# Nanobody design against a Microvirga DUF6152 protein

The starting design was a 124-residue nanobody (VHH), and the model found no definite way for it to sit on its target, a DUF6152 family protein from Microvirga. All structures and outcomes here came from computation, with none measured by experiment.

Target sequence: MKYPLFGLFFSGALLTGGIAVAHHGWGSYDAARPISITSNVQRTSWENPHVTVVVSHQNKSWDAVLAPPFRMSARGLNPDLIKPGTPVQLEGYPSTRTDTEMRAERIIVGGKTYELR

Starting nanobody: QVQLQESGGGLVQAGGSLRLSCTVSGRTSSNYAMGWFRQAAGKGREFVAAMLWSVGSTYHTDSVKGRFTISKDSAKNTMYLQMNSLKPEDTAVYYCAHDEIRPTEDDEEEKINWGQGTQVTVSS

Computed backbone of the complex, before any changes:
């Protein structure tokens, strides 16, 4: 029998992850410790209640909580502007509950700054 | 506190046109976004078009570009969606949405205000 591992388990690792981010208000993020992440988008989830992206920061994968899809779109952001591979800078605050999670109050992408709050 | 009233829905043949209206009343800041979303039977609510109110910038989802145009009449506090070249796939309840932009204040999470919706039905 051929080995049928046709990359699927590595692709299966891709199948295990939606971006899973807890939905919390700004009070769940530490406003005393601002964080800035400059990275390339690894994954994007364009879903309610928040658009989220995964980025690399200090050799770890971070979940970044952005605005709801309506707010993103109304501010001129669309899924193509933040697709995987896109360079972004995220400014916001780290979660008080979950390591390697932050919520962004602004995103810089394509030479533009977008306020997300 | 913000109230949204949609109107202008109805039944139309494919290729036809409709104009939706959304009148904003109640207390709001001068810095907000307005938009149109739609929900077809058995599906989630999807983005159609949006406008940043004070500057007038507009954004449309790809499937409606060239066919739908969002606009406003500031004197009437009314947003419009002109819908041309309608297709059966455009059949949905259309919702007006309002979102205040508050870049400097912590506020309650994602309080988007929605209208009650207006039905658009496009027959083949």
């Amino acid at each position: 029998m051929k080995y049928p591992l046709f990359g699927l388990f590595f692709s299966g690792a891709l199948l295990t992850g939606g971006i899973a981010v807890a939905h919390h208000g700004w009070g769940s993020y530490d406003a005393a410790r601002p964080i800035s992440i400059t990275s390339n988008v690894q994954r994007t989830s364009w879903e309610n209640p928040h658009v989220t992206v995964v980025v690399s920061h200090q050799n770890k994968s971070w979940d970044a909580v952005l605005a709801p899809p309506f707010r993103m779109s109304a501010r001129g952001l669309n899924p193509d502007l933040i697709k995987p591979g896109t360079p972004v800078q995220l400014e916001g605050y780290p979660s008080t509950r979950t390591d390697t999670e932050m919520r962004a109050e602004r995103i810089i992408v394509g030479g533009k700054t977008y306020e997300l709050r | 506190q913000v109230q949204l009233q949609e109107s202008g829905g109805g039944l139309v043949q494919a290729g036809g046109s409709l104009r939706l209206s959304c009148t904003v009343s109640g207390r709001t800041s001068s810095n907000y976004a307005m938009g149109w979303f739609r929900q077809a039977a058995g599906k989630g609510r999807e983005f159609v078009a949006a406008m940043l109110w004070s500057v007038g910038s507009t954004y449309h989802t790809d499937s409606v570009k060239g066919r739908f145009t969002i606009s406003k009449d500031s004197a009437k506090n009314t947003m419009y969606l002109q819908m041309n070249s309608l297709k059966p796939e455009d059949t949905a309840v259309y919702y007006c949405a309002h979102d205040e932009i508050r870049p400097t204040e912590d506020d309650e999470e994602e309080k988007i205000n929605w209208g009650q919706g207006t039905q658009v039905t496009v027959s083949s």

Residues are numbered sequentially along each chain, without an antibody numbering scheme. At each step a script made substitutions in the nanobody, and the variant was compared with the parent, the best design up to that point.

## The CDR3 loop

Step 1 made D99E, E105D and D107E, exchanging one acid for the other at three CDR3 positions. With the parent unplaced, the old residues had no known partners. Predicted binding was reduced. The variant also lacked a reliable pose, so no contact could explain the drop, and the starting design stayed.

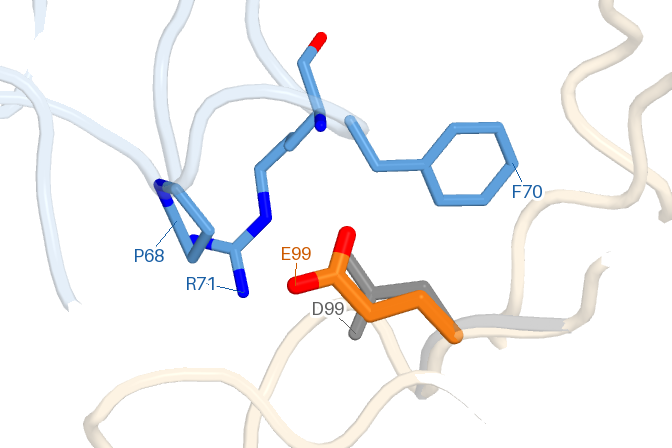
D99E near target Pro68, Phe70 and Arg71, with the old binder laid onto the new pose, the old side chain gray, the new one orange and target residues blue. These views use one predicted model apiece and draw its polar contacts as dashes; the discussion ignores those that don't recur across predictions.

Step 2 paired D99E with I112V, lengthening an acid and shortening a hydrophobic side chain, again with no contacts to go on. The variant ranked lower and was dropped. Its position on the target remained uncertain, as did the cause of the loss.

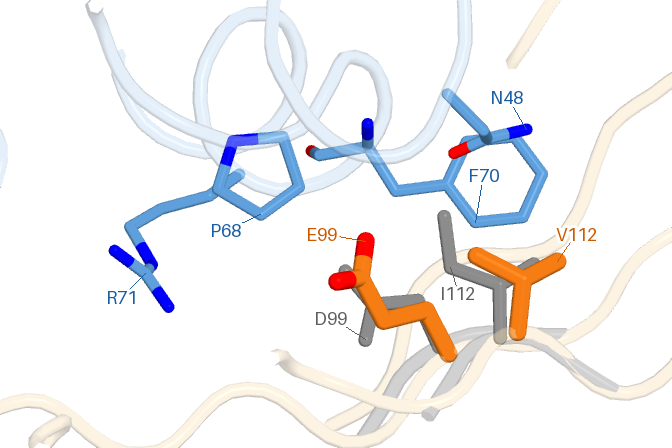
D99E and I112V near target Asn48, Pro68, Phe70 and Arg71, with the old binder laid onto the new pose.

Step 3 tried E105D alone, at a glutamate with no assignable partner. Computed binding stayed about level. Shortening this acid did not settle the pose, and the change was not kept.

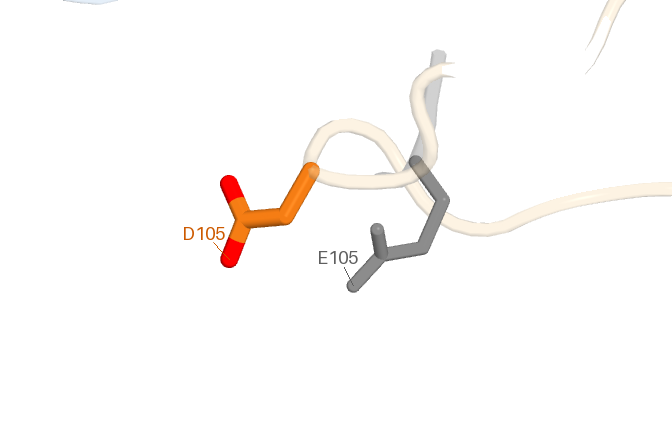
E105D, with the old binder laid onto the new pose and no target residue close enough to draw.

## CDR1 and CDR3

Step 4 combined A33D in CDR1 with I101L and D107E in CDR3, none of whose old residues had a defined contact. The variant was more likely to bind, by the model, and became the parent.

The nanobody now sat against a target helix. Its Asp33 packed on Phe70 and Ala74 and formed a salt bridge with Arg75, while its Leu101 lay against Arg71. Glu107 made no consistent contact. Pairing a new acid with an arginine was a plausible source of the gain, although the three substitutions were not tested separately.

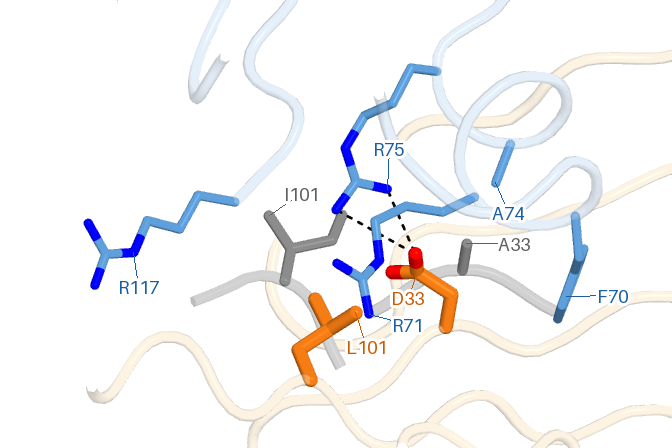
A33D and I101L with target Phe70, Arg71, Ala74, Arg75 and Arg117.

Step 5 made E107Q, removing the charge from a residue with no stable partner. Predicted binding was essentially unchanged. Gln107 only grazed target Gly25, suggesting that this charge contributed little. The parent kept its glutamate.

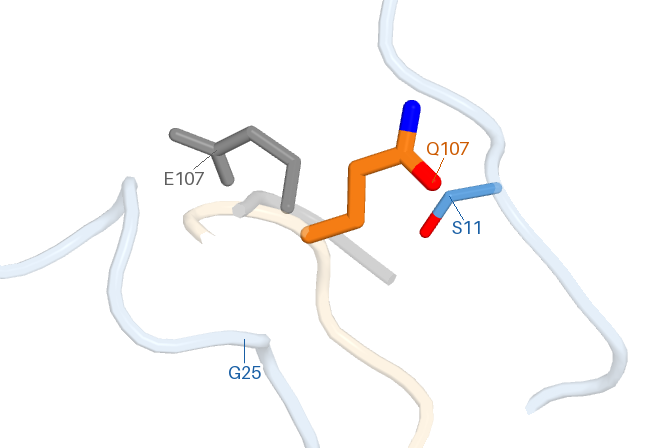
E107Q near target Ser11 and Gly25, with the old binder laid onto the new pose.

Step 6 made M34G and D106M. The nanobody's Met34 had brushed target Phe70, and its Asp106 had lightly touched Gly25 and Trp26. The pair was expected to hurt and was rejected. The pose became uncertain, which such faint contacts hardly explained. This methionine usually points into a nanobody's core, so glycine may have weakened the support for CDR1, but D106M could also have been responsible.

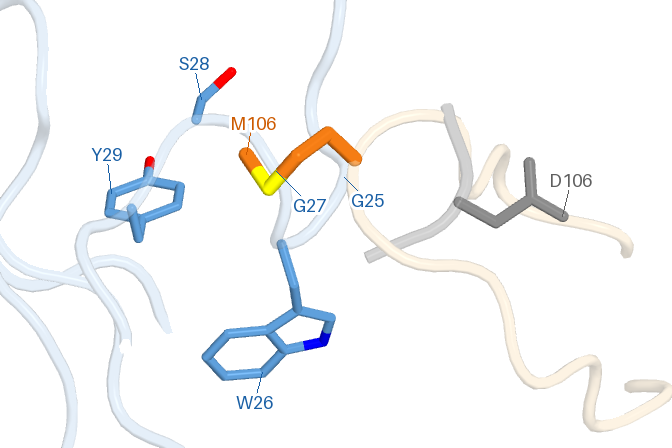
D106M near target Gly25, Trp26, Gly27, Ser28 and Tyr29, with the variant laid onto the parent's pose.

## CDR2

Step 7 made L52R, where the leucine had packed against target Ala74 and Arg75. The variant ranked about the same as the parent, which stayed. Arg52 still packed on Arg75, but it no longer did so on Ala74 and it brought two positive charges close together. Its long aliphatic stem may have replaced enough of the leucine's packing to make this tolerable.

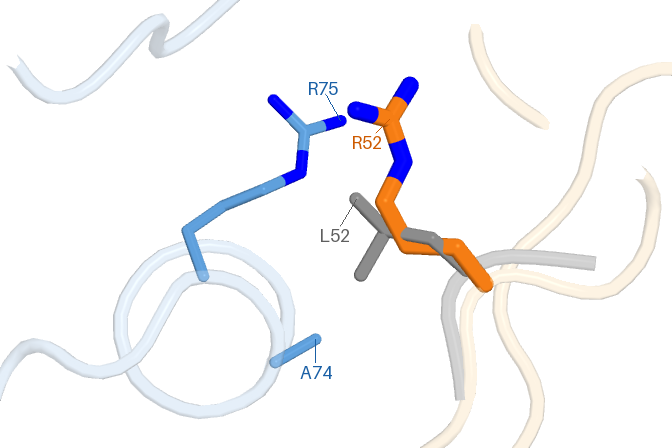
L52R beside target Ala74 and Arg75.

Step 8 made Y59Q, replacing a tyrosine that rested on target Gly76. Computed binding went up sharply, and the substitution was carried forward. Gln59 kept the Gly76 contact and also packed on Arg75. As the only substitution, it could be credited with the gain. A slimmer, flexible polar side chain probably fitted the end of the target helix better than a rigid aromatic ring.

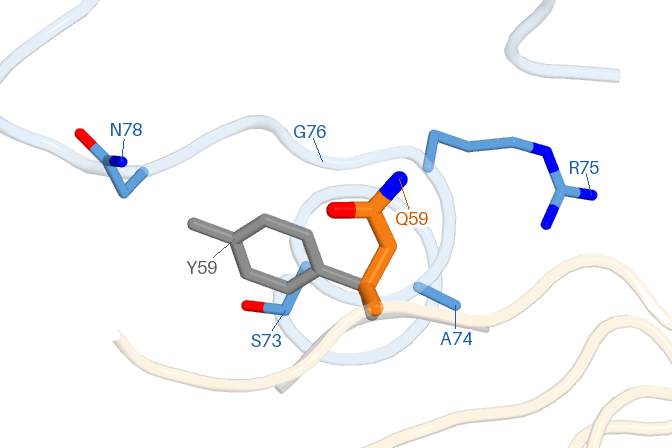
Y59Q with target Ser73, Ala74, Arg75, Gly76 and Asn78.

## The loops facing the target helix

Step 9 made D99R and L101R. The nanobody's Asp99 had packed on target Phe70 and formed a salt bridge with Arg71, against which Leu101 also lay. The variant was far less likely to bind, by the model, and was discarded. No dependable pose remained. Removing an acid and adding two positive charges beside Arg71 probably turned attraction into repulsion.

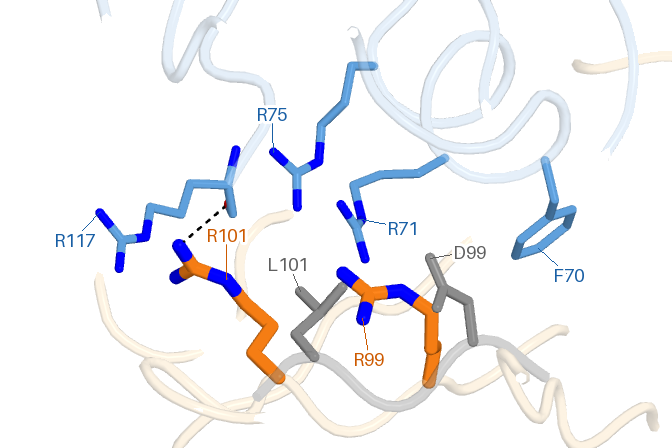
D99R and L101R with target Phe70, Arg71, Arg75 and Arg117.

Step 10 made L52I and D99E. Leu52 had packed on target Ala74 and Arg75, and Asp99 had contacted Phe70 and paired with Arg71. Predicted binding improved, and both substitutions passed into the new parent.

Ile52 packed only on Arg75, while Glu99 kept both the Phe70 contact and the salt bridge. The nanobody's Asp33 also regained packing on Phe70 and Ala74, seen in step 4 but missing from the intervening parent. The pair may have seated the helix more snugly, though neither substitution was isolated. D99E had appeared in two lower-ranking variants in steps 1 and 2, so its value may have depended on the substitutions around it.

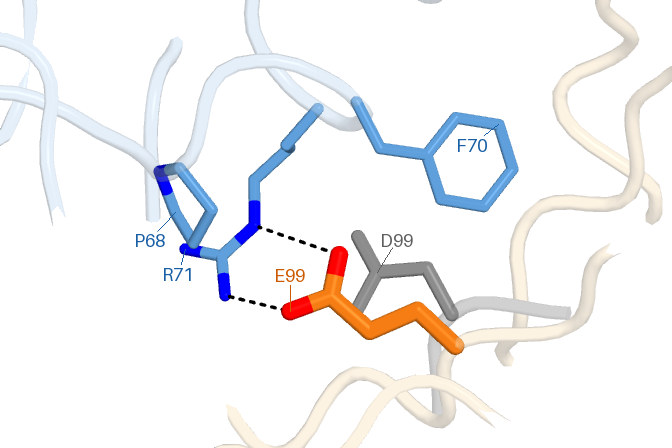
D99E with target Pro68, Phe70 and Arg71.

Step 11 made D33T, G35N and E99L. Asp33 had paired with target Arg75 and packed on Phe70 and Ala74, Glu99 had paired with Arg71 and packed on Phe70, and Gly35 had just reached Phe70. Computed binding fell steeply, and the parent was retained. The model could no longer place the nanobody with confidence. Losing both salt bridges was a likely cause, although the added bulk at position 35 may have contributed.

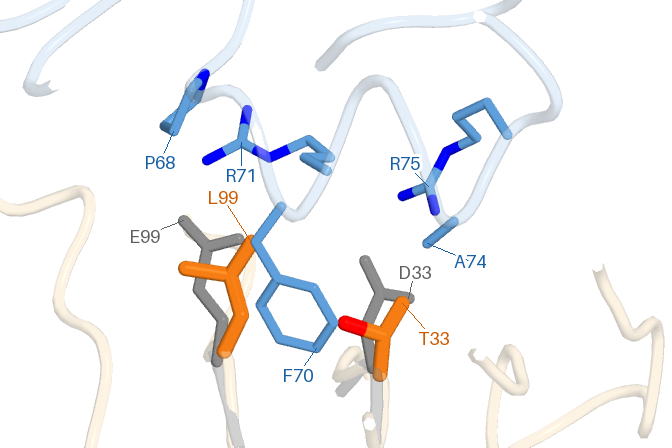
E99L and D33T near target Pro68, Phe70, Arg71, Ala74 and Arg75, with the variant laid onto the parent's pose.

Step 12 made G35D alone, at the glycine that skimmed target Phe70. The variant ranked far lower and was set aside. This single change was enough to unsettle the pose. Glycine probably left room for the Phe70 ring, whereas aspartate would crowd it and put a charge in a nonpolar spot. An extra acid was thus no automatic benefit, even near an arginine-rich helix.

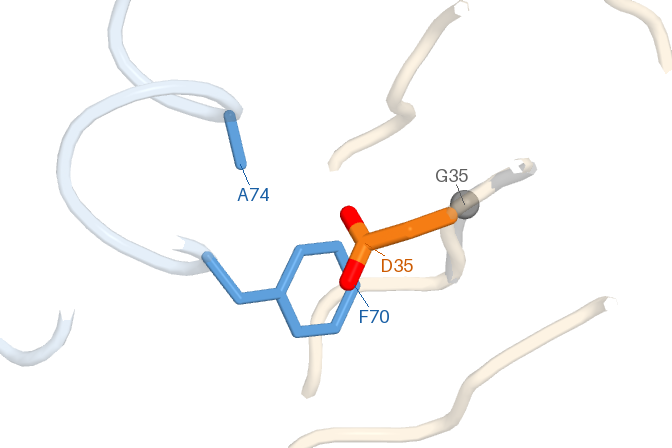
G35D near target Phe70 and Ala74, with the variant laid onto the parent's pose.

Step 13 combined the reversion I52L with L101S. Ile52 had packed on target Arg75, while Leu101 by then only brushed Arg71 and Arg75. Predicted binding was greatly reduced, and neither change was kept.

Leu52 packed on Ala74 and Arg75 as before, and Ser101 made faint contact with Arg71, Arg75 and Arg117. Elsewhere, the nanobody's Gln59 lost its packing on Ala74, and its Pro103 lost a backbone hydrogen bond to Arg117. Since Leu52 had served in earlier parents, the serine was the likelier cause, perhaps through a change in the shape of CDR3, but the step did not separate them.

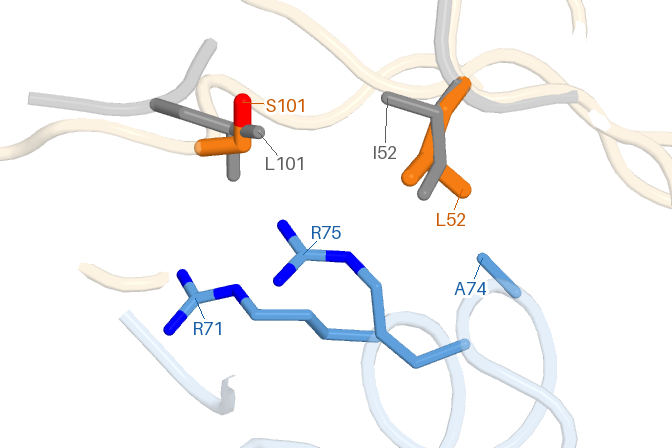
I52L and L101S with target Arg71, Ala74 and Arg75.

Step 14 made D33Y and E99Y, replacing the acids that paired with target Arg75 and Arg71 and packed around Phe70. The pair was expected to hurt severely and was dropped. The variant had no well-defined pose. Tyrosine can stack against arginine or phenylalanine, but here the rings apparently could not stand in for the charges, and may have been too large.

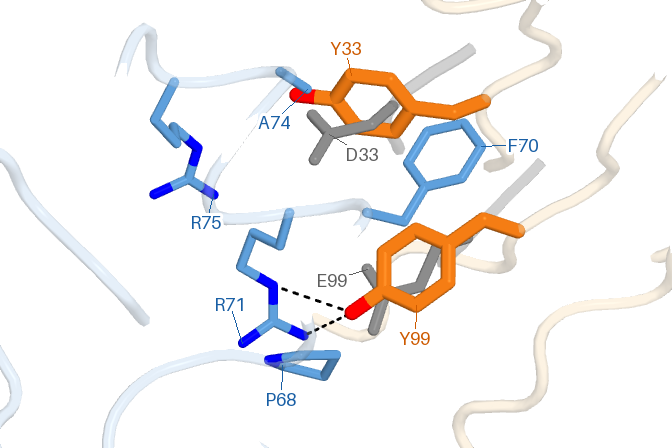
D33Y and E99Y with target Pro68, Phe70, Arg71, Ala74 and Arg75.

Step 15 made G35P and L101Y. Gly35 had been in marginal contact with target Phe70, as had Leu101 with Arg71 and Arg75. The variant ranked well below the parent, a large drop, and was rejected.

The nanobody shifted on the target. Pro35 packed on Ala74, and Tyr101 grazed Arg71 and Arg117. In the framework, Phe37 gained packing on target Ser73, and Phe47 on Ala74 and Gly76. However, the nanobody's Asp33 lost its packing on Phe70 and Ala74, and its Ala50 came away from Ala74. As in step 12, filling the space at position 35 may have displaced the helix, though the tyrosine could have shared the blame.

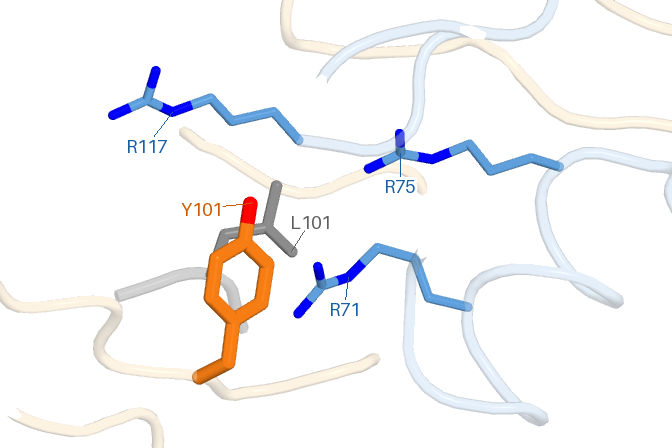
L101Y near target Arg71, Arg75 and Arg117, with the old binder laid onto the new pose.

## CDR1 and the outer part of CDR3

Step 16 made D33S, L101I and E107R. Asp33 had held the salt bridge to target Arg75 and packed on Phe70 and Ala74. Leu101 had brushed Arg71 and Arg75, and Glu107 had lightly touched Gly25, Trp26 and Arg71. Computed binding went down a long way, so the parent stayed.

The pose moved, leaving Ser33 only faintly touching Phe70 and Ala74, with no salt bridge. Ile101 skimmed Arg75 and Arg117, and Arg107 skimmed Gly25 and Gly27. The nanobody's Thr104 took over the backbone hydrogen bond to Arg117 from Pro103 and packed there too, while Ile52 lost its packing on Arg75. The missing acid at 33 was a plausible cause, though the other substitutions could have mattered as well.

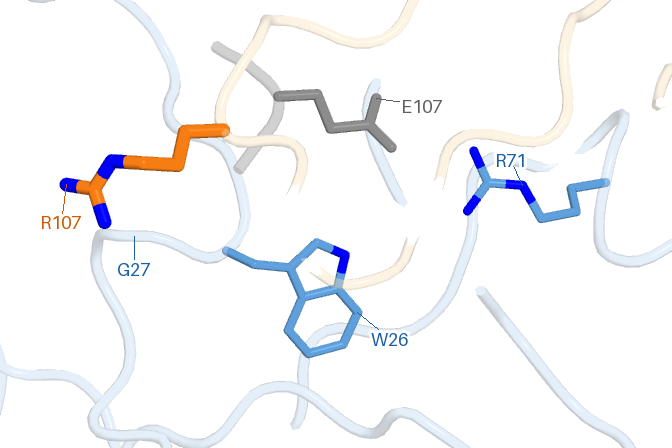
E107R with target Trp26, Gly27 and Arg71.

Step 17 made E105T, at a glutamate in glancing contact with target Trp26 and Arg117. Predicted binding held steady. Thr105 touched the same residues just as lightly, suggesting a peripheral position that did not need its charge. The substitution was not adopted.

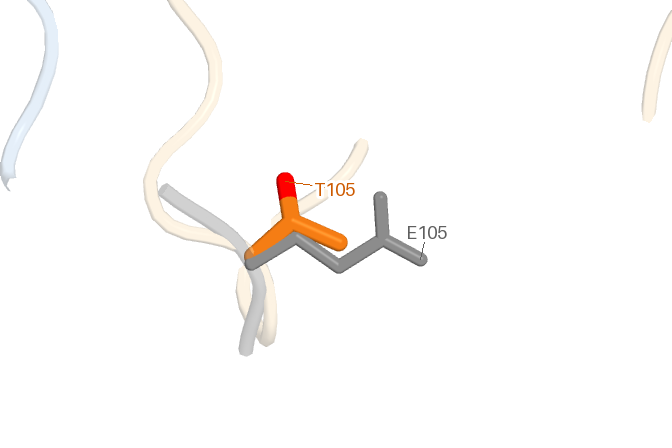
E105T, with no target residue close enough to draw.

## The whole interface

The best design came from step 10 and carried A33D, L52I, Y59Q, D99E, I101L and D107E. It ranked far higher than the start and had a confidently predicted interface.

Final nanobody: QVQLQESGGGLVQAGGSLRLSCTVSGRTSSNYDMGWFRQAAGKGREFVAAMIWSVGSTQHTDSVKGRFTISKDSAKNTMYLQMNSLKPEDTAVYYCAHEELRPTEDEEEEKINWGQGTQVTVSS

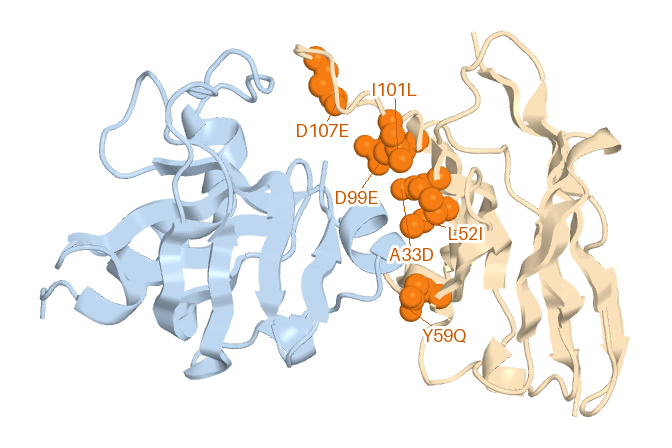
The final complex, with the target pale blue, the binder pale orange and side chains that differ from the start shown as orange spheres.

The predictions favored a binder built around the target helix from Phe70 to Arg75, with acids placed to meet its arginines. The nanobody's Asp33 paired with Arg75 and its Glu99 with Arg71. Its Glu110, which was never varied, formed salt bridges with target Arg71 and Arg103, hydrogen-bonded to His50 and packed on Pro68.

Target Phe70 was surrounded by the nanobody's Phe37, Ala97 and Ile112, along with Asp33 and Glu99, and the model preferred glycine beside it at position 35. Further along the helix, the nanobody's Phe47 packed on Ser73, Ala50 on Ala74 and Ile52 on Arg75. At position 59, glutamine was strongly favored over tyrosine and lay across Ala74, Arg75 and Gly76. In CDR3, Pro103 packed on target Arg117 and made a backbone hydrogen bond to it. Leucine was the best-supported choice at 101, although it was never tested in isolation.

The predictions argued against removing the acids at 33 and 99, adding positive charge beside target Arg71, or putting a side chain at 35. Positions 105 and 107 tolerated neutral polar residues, and 52 tolerated arginine, but none of those changes brought a computed gain.